# Substitutions in a nanobody against ribosomal protein L20

The target is the bacterial 50S ribosomal protein L20.

Target sequence: MRVLAYTALPSQAVIKAGQYAYRDRRQKKRQFRQLWIARINAAARQNGISYSKFINGLKKASVEIDRKILADIAVFDKIAFTALVEKAKAALA

Starting nanobody, numbered sequentially rather than by an antibody scheme: EVQLVESGGGVVQPGGSLRLSCAASGFTISDHYLYWYRQAAGIERELIASILSPDITGYVDSVKGRFTISRDNSENTMYLQMNSLRAEDTGLYYCAARHLGVLRSDPGGDYWGQGTLVTVSS

The two are predicted to dock like this:
Amino acid sequence: MRVLAYTALPSQAVIKAGQYAYRDRRQKKRQFRQLWIARINAAARQNGISYSKFINGLKKASVEIDRKILADIAVFDKIAFTALVEKAKAALA
Amino acid sequence: EVQLVESGGGVVQPGGSLRLSCAASGFTISDHYLYWYRQAAGIERELIASILSPDITGYVDSVKGRFTISRDNSENTMYLQMNSLRAEDTGLYYCAARHLGVLRSDPGGDYWGQGTLVTVSS
């Protein structure tokens, strides 16, 4: 700030800005999760499995990787993603 | 000080074998995903092998069945066993590490070694 108008108590503008930042972060988290799922689903379909079966297969195989990291692997480490798909398929069989 | 040091490169005949090592210092490899990359002359560096955990490994088709990535957490070292080497395997081999919680899309999240040269020629 302000940078800021430094006060002992927040001004109305500072309070409203904080409210918008909080809501914006929550909306961005929801949008990022949808993007993560879309990326995982696209990569899973390229490997012959649906998103739901992929996630359930990993759960049965006790592989715990969060969606954010799975989406990153799906885009940037395709050879590791293929290995995860094979592990999920084996656990579903 | 974080450091990755590759070793084990050299000159080998087609059909031969080499074992590359990647020794880490300043951090514990058990907290990281580990990678081998290869760079041939005039080509961009390519990912050839990944190890996410001891039983989750991945390879590009051109090395699958010939190369084996592994890690030894007690030695803080990653390995690449390279068998049935071909002329097209010639290049600089780099190891890389990325902390489990860091996205590859974020710049500066990977640690890199300096590379070790592998030359496959008769």

All the structures and binding effects described here are computed, and none has been measured.

## Arg104 to Ile

Arg104, in the nanobody's CDR3, lies against the target's Phe76 and hydrogen-bonds to its Asp72 through the backbone. Benchmarked against the starting sequence, our initial template, the Ile variant ranks about equally for predicted binding.

Ile keeps both interactions and adds some packing against Asp72. A backbone hydrogen bond needs no particular side chain, so the guanidinium group seems dispensable in this setting. The template stays as it is, since only an improvement replaces it.

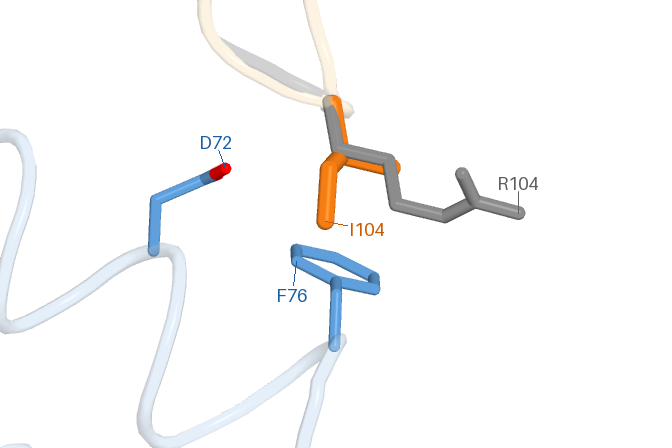
Arg104 to Ile beside the target's Asp72 and Phe76, with the old side chain in gray, the new one in orange and target residues in blue. Only one of the repeated predictions is pictured each time, with dashes for its possible hydrogen bonds; the discussion ignores those that don't recur across predictions.

## Ser50 to His

Ser50 in CDR2 hydrogen-bonds to Asp77, in a loop of the target, and rests against the target's Ile79. With His in its place, predicted affinity falls sharply.

The variant cannot be placed reliably on the target. An imidazole ring is probably too large for the space the serine occupies, and unable to reproduce the geometry of its hydrogen bond.

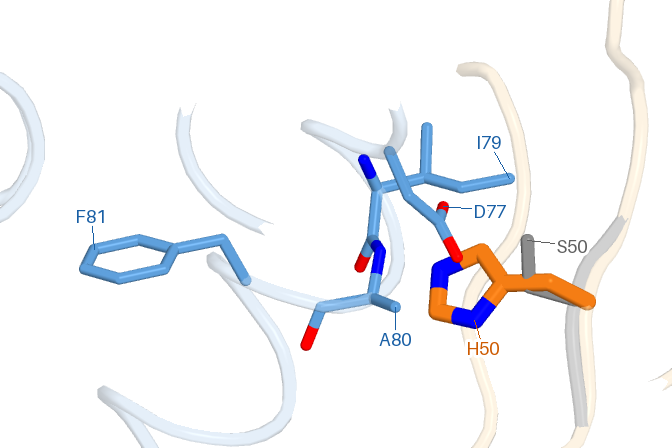
Ser50 to His, laid onto the template's pose, with the target's Asp77, Ile79, Ala80 and Phe81.

## Gly58 to Pro

Gly58, also in CDR2, only grazes the target's Ile79 and Ala80. In terms of modelled binding, the Pro variant is impaired.

No dependable complex emerges. With so little contact to lose, the cause may lie in the backbone: proline restricts its angles and removes an amide hydrogen, which could distort this edge of CDR2.

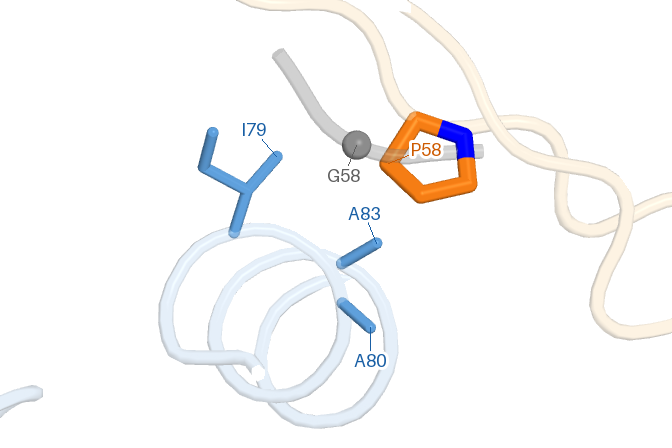
Gly58 to Pro near the target's Ile79, Ala80 and Ala83.

## Ser50 to Met

This design replaces Ser50, the partner of the target's Asp77 and Ile79, with a flexible, nonpolar Met. Set against the template, it ranks far lower for predicted binding.

Its binding mode is uncertain. Since a flexible chain fares as badly as the histidine ring, the position seems to need a small residue, the hydroxyl that bonds to Asp77, or both.

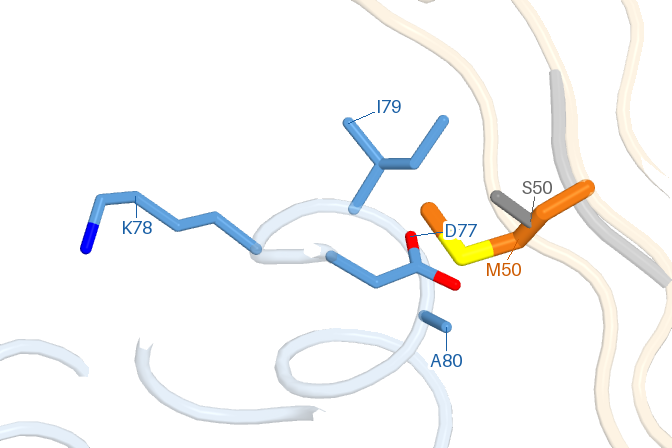
Ser50 to Met, superposed on the template's pose, with the target's Asp77, Lys78, Ile79 and Ala80.

## Tyr35 to Phe

Tyr35 in CDR1 makes only light contact with the target's Asp77. The substitution to Phe removes just its hydroxyl, and expected affinity falls.

The model settles on no clear arrangement. The hydroxyl may help provide polar surroundings for the Asp77 carboxylate, which would be costly to bury against a bare ring, although so faint a contact cannot establish that.

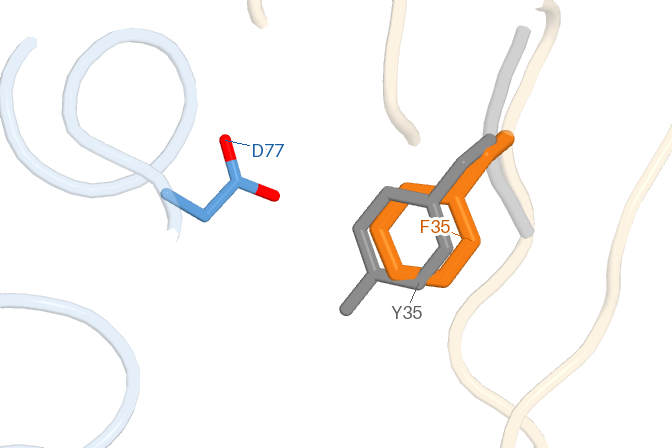
Tyr35 to Phe next to the target's Asp77.

## Arg104 to Leu

Leu now replaces Arg104, which contacts the target's Phe76 and bonds through its backbone to the target's Asp72. Predicted binding is essentially unchanged.

Both interactions survive, and the neighbouring Leu103 picks up contact with the target's Ile69. As with Ile, an aliphatic side chain appears to cover Phe76 about as well as arginine does.

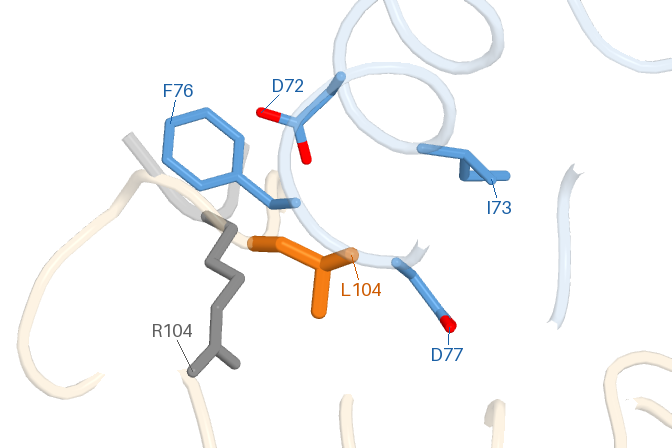
Arg104 to Leu with the target's Asp72, Ile73, Phe76 and Asp77.

## Arg104 to Glu

Here the charge of Arg104 is reversed, right beside its target partners Asp72 and Phe76. Compared with the template, the Glu variant ranks lower for computed binding.

There is no trustworthy structure to inspect. Ile and Leu show that the positive charge can go, so the likely trouble is the new carboxylate, which would repel Asp72 and make a poor cover for an aromatic ring.

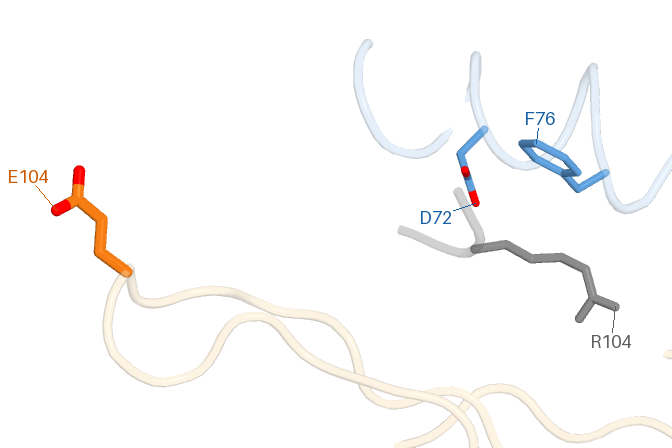
Arg104 to Glu, laid onto the template's pose, with the target's Asp72 and Phe76.

## Arg98 to His

Arg98 in CDR3 forms a salt bridge with the target's Asp72. When it becomes His, predicted affinity holds steady.

The shorter, mostly neutral His scarcely reaches Asp72, but the nanobody's Arg104 now makes a salt bridge to that residue. One arginine seems to stand in for the other, which may hide the cost of the substitution.

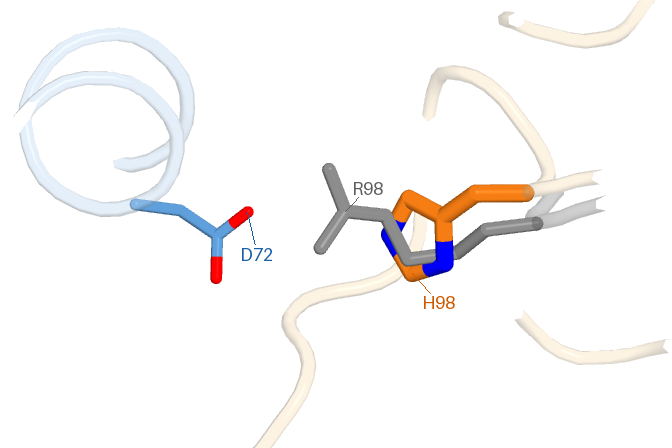
Arg98 to His beside the target's Asp72.

## Tyr33 to Phe and Leu100 to Pro

Tyr33 in CDR1 lies on the target's helical residues Ile69 and Ile73, while Leu100 in CDR3 just brushes Ile69. With Phe at 33 and Pro at 100, modelled binding is about the same.

Phe contacts both isoleucines, and Pro remains at the margin of Ile69. The ring rather than the hydroxyl probably does the work at 33, though opposing effects of the two substitutions could be cancelling.

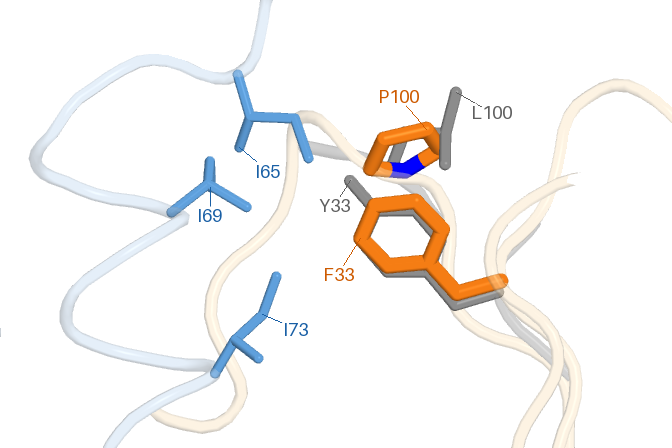
Tyr33 to Phe and Leu100 to Pro with the target's Ile65, Ile69 and Ile73.

## Arg104 to Met and Asp110 to Ile

Two CDR3 residues change together: Arg104, which meets the target's Asp72 and Phe76, becomes Met, and Asp110, which has no persistent target contact, becomes Ile. Benchmarked against the template, the pair ranks higher for predicted binding, and this design becomes the new template.

Met104 keeps the backbone hydrogen bond and lies against both Asp72 and Phe76, while Ile110 stays off the interface. Elsewhere, the nanobody's Ile56 gains the target's Ala83, and the target's Ile69 exchanges contact with Tyr33 for contact with Leu103. Methionine's flexible, polarizable chain suits an aromatic neighbour, and removing Asp110 might alter the loop's shape or charge. Neither substitution is tested alone, so the credit cannot be assigned.

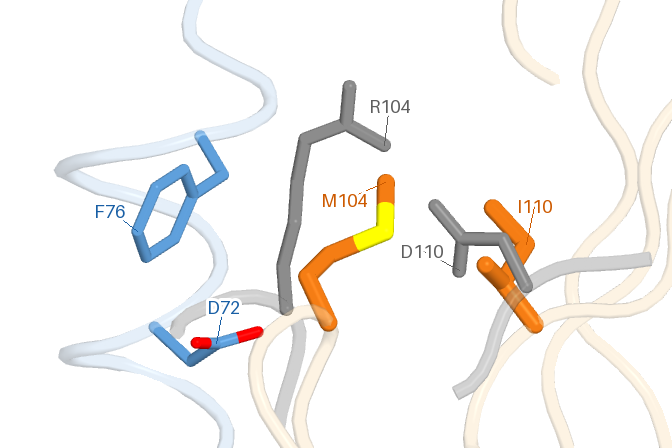
Arg104 to Met and Asp110 to Ile, with the target's Asp72 and Phe76.

## Arg98 to His and Gly101 to Leu

In the new template, Arg98 still pairs with the target's Asp72, and Gly101 in CDR3 lightly touches the target's Ile69. With His and Leu at these respective positions, predicted affinity drops steeply.

His98 hardly meets Asp72, Leu101 gains no real hold on Ile69, and the nanobody's Ile56 loses the target's Ala83 and Lys87. His98 is tolerated when Arg104 can take over the salt bridge, but Met104 cannot do that. Losing the glycine may also strain the loop, and the two effects are not separable here.

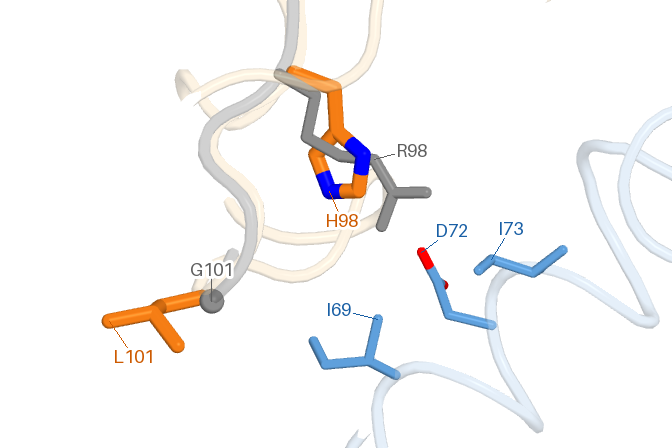
Arg98 to His and Gly101 to Leu with the target's Ile69, Asp72 and Ile73.

## Ile56 to Trp

Ile56 in CDR2 sits against Ala83, Leu84 and Lys87 on a target helix. As far as computed binding goes, the Trp variant is severely impaired.

No convincing complex is predicted. Trp is hydrophobic too, so shape is the likelier problem: an indole probably cannot fit where the compact isoleucine does without pushing CDR2 off the helix.

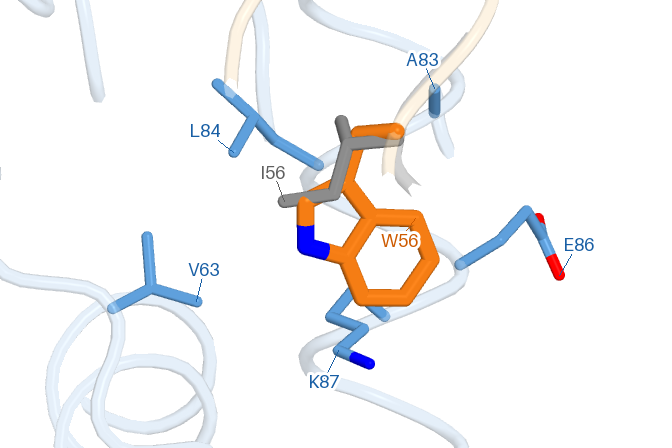
Ile56 to Trp, superposed on the template's pose, with the target's Val63, Ala83, Leu84, Glu86 and Lys87.

## Arg98 to Ala

Trimming Arg98 to Ala removes the group that forms the salt bridge to the target's Asp72. Relative to the template, this design ranks far lower for predicted binding.

Ala98 makes no lasting contact with the target, and a gain in packing between the nanobody's Tyr33 and the target's Ile73 does not compensate. Together with the His variants, this suggests that Asp72 needs a positive charge nearby, from either position 98 or 104.

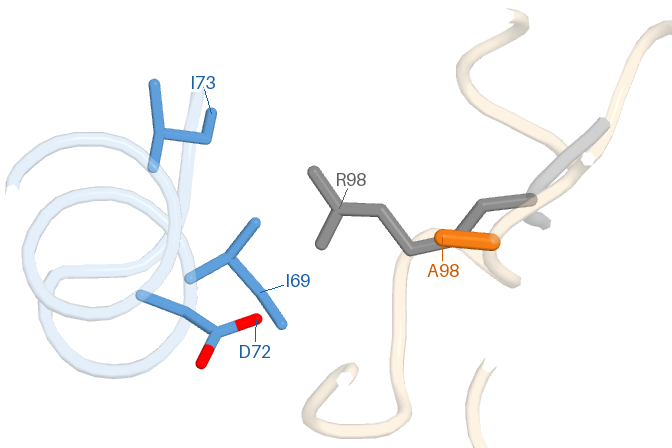
Arg98 to Ala near the target's Ile69, Asp72 and Ile73.

## Leu100 to Tyr

Leu100 sits at the fringe of the interface, in glancing contact with the target's Ile69. Changing it to Tyr leaves expected affinity about level.

Tyr touches Ile69 just as lightly, and the nanobody's Leu103 loses its packing on that residue. There seems to be room for a ring at 100, but little for it to engage.

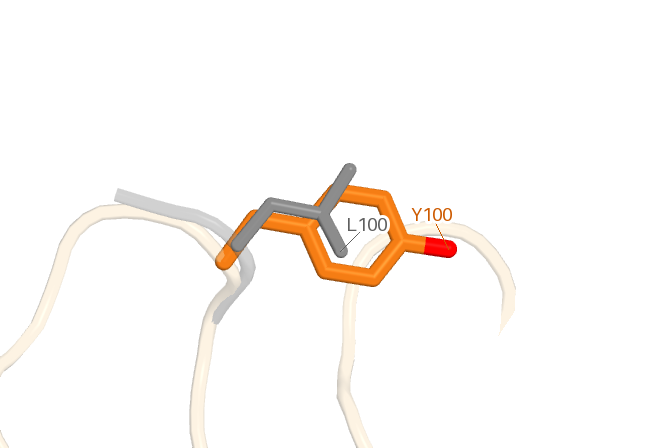
Leu100 to Tyr, with no target residue near enough to be drawn.

## Arg98 to Lys

Lys at 98 keeps the positive charge of the arginine that bridges to the target's Asp72, but carries it on a shorter side chain. Predicted binding is improved, and Lys98 joins Met104 and Ile110 in the template.

The contacts do not explain the gain. Lys98 only skims Asp72, with no salt bridge, while the nanobody's Ile56 and Leu103 lose packing on the target's Lys87 and Ile69, respectively. A reading that fits all the variants at 98 is that positive charge near Asp72 matters more than a well-formed salt bridge.

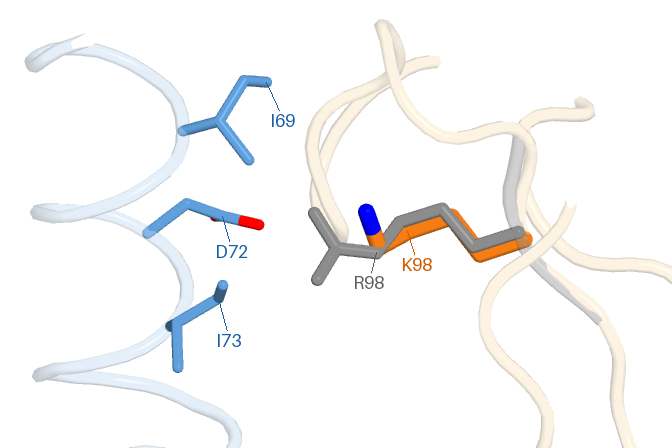
Arg98 to Lys with the target's Ile69, Asp72 and Ile73.

## Leu52 to Arg

Leu52 in CDR2 covers the target's Ala80 and Leu84. When Arg takes its place, modelled affinity falls a long way.

The variant has no well-defined position on the target. Ala80 and Leu84 form a nonpolar patch, where a long, charged side chain would probably crowd the interface and shed water without an adequate partner.

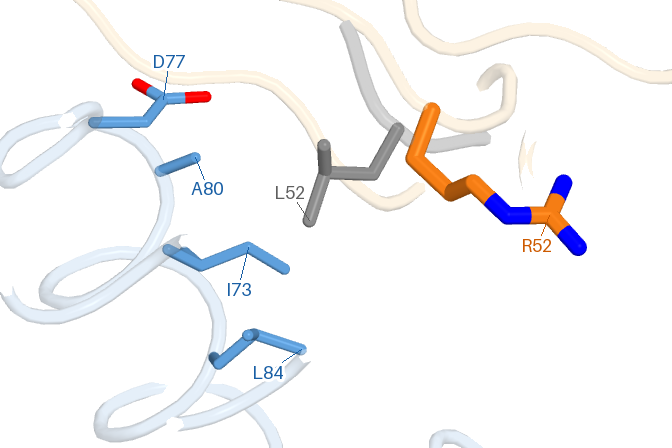
Leu52 to Arg, laid onto the template's pose, with the target's Ile73, Asp77, Ala80 and Leu84.

## Leu100 to Ile

Leu100, still only grazing the target's Ile69, is exchanged for its isomer Ile. This design ranks above the template for predicted binding, and the substitution is carried forward.

Ile100 makes the same marginal contact, so the interface offers no explanation. Branching at the beta carbon might favour a useful CDR3 conformation in a way that Tyr and Pro do not, but that is conjecture, and those residues are tested in different backgrounds.

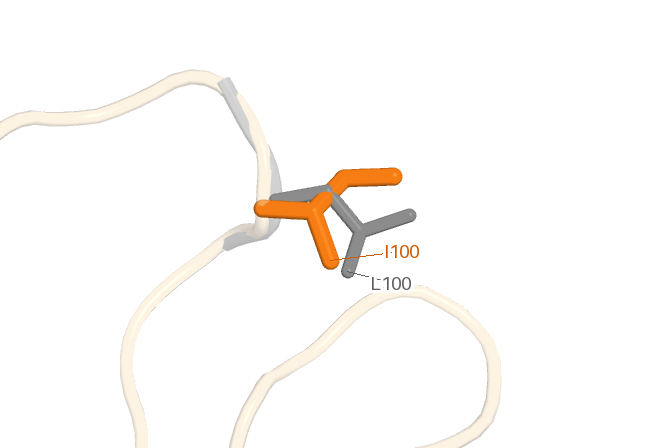
Leu100 to Ile, with no target residue close enough to appear.

## Leu103 to Pro

Leu103 in CDR3 leans on Lys68 and Asp72 along a target helix. Computed binding is impaired in the Pro variant, so the template keeps Leu.

Pro103 retains both contacts and even adds the target's Ile69, so the contacts alone do not account for the loss. Proline may bury less surface, or constrain the backbone just before residue 104 and its hydrogen bond to Asp72.

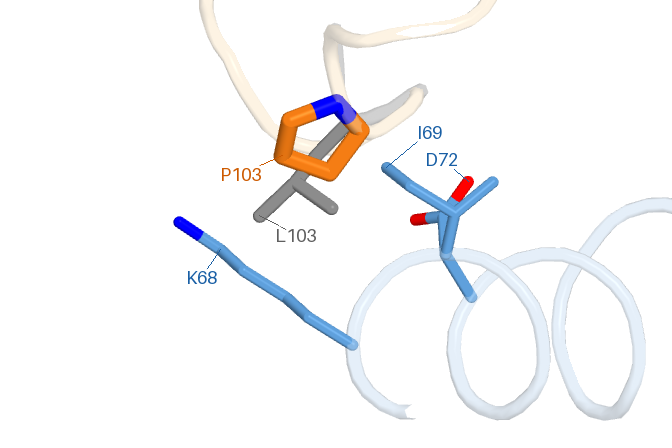
Leu103 to Pro with the target's Lys68, Ile69 and Asp72.

## Arg98 to Lys, Leu100 to Ile, Arg104 to Met and Asp110 to Ile together

The best design of the series carries these four substitutions, all in CDR3. It ranks far above the starting nanobody for predicted binding, and its interface is modelled with confidence.

Its sequence is: EVQLVESGGGVVQPGGSLRLSCAASGFTISDHYLYWYRQAAGIERELIASILSPDITGYVDSVKGRFTISRDNSENTMYLQMNSLRAEDTGLYYCAAKHIGVLMSDPGGIYWGQGTLVTVSS

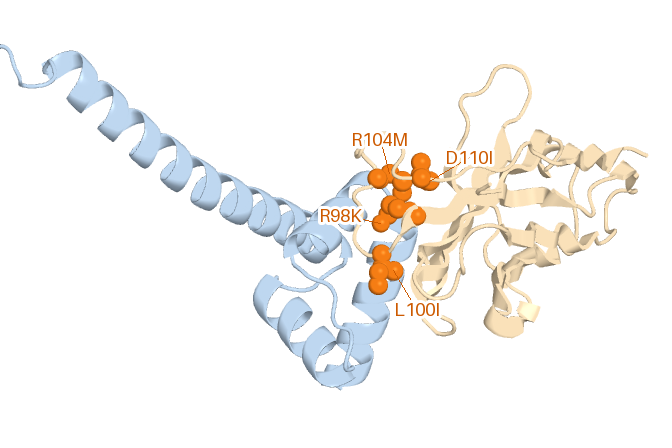
The whole final complex, with the target in pale blue, the nanobody in pale orange and the side chains that differ from the start as orange spheres.

## What L20 wants from a binder

The predictions favour a close, compact fit between CDR2 and the target from Asp77 to Lys87. The nanobody's Ser50 hydrogen-bonds to Asp77 and contacts Ile79, with Tyr35 and framework Leu47 also gathered around Asp77. Aliphatic residues cover the adjoining surface: Leu52 lies on the target's Ala80 and Leu84, and Ile56 on its Val63, Leu84 and Lys87. The nanobody's Asp55 adds a salt bridge to Lys87, though neither it nor Leu47 is varied here. On this side of the binder, the substitutions to avoid are bulky residues at 50 or 56, Arg at 52, Pro at 58 and loss of the Tyr35 hydroxyl.

In CDR3, the predictions favour a positive charge near the target's Asp72, best supplied by Lys98, and Leu103 against the target's Lys68 and Asp72. Position 104 bonds to Asp72 through its backbone and, with Ser105, covers the target's Phe76. It accepts Arg, Ile or Leu, and the best design has Met there, paired with Ile110. Ile is preferred at 100 for reasons the contacts do not reveal. Predicted binding suffers with Glu at 104, with Pro at 103, and especially when neither 98 nor 104 offers Asp72 a positive charge.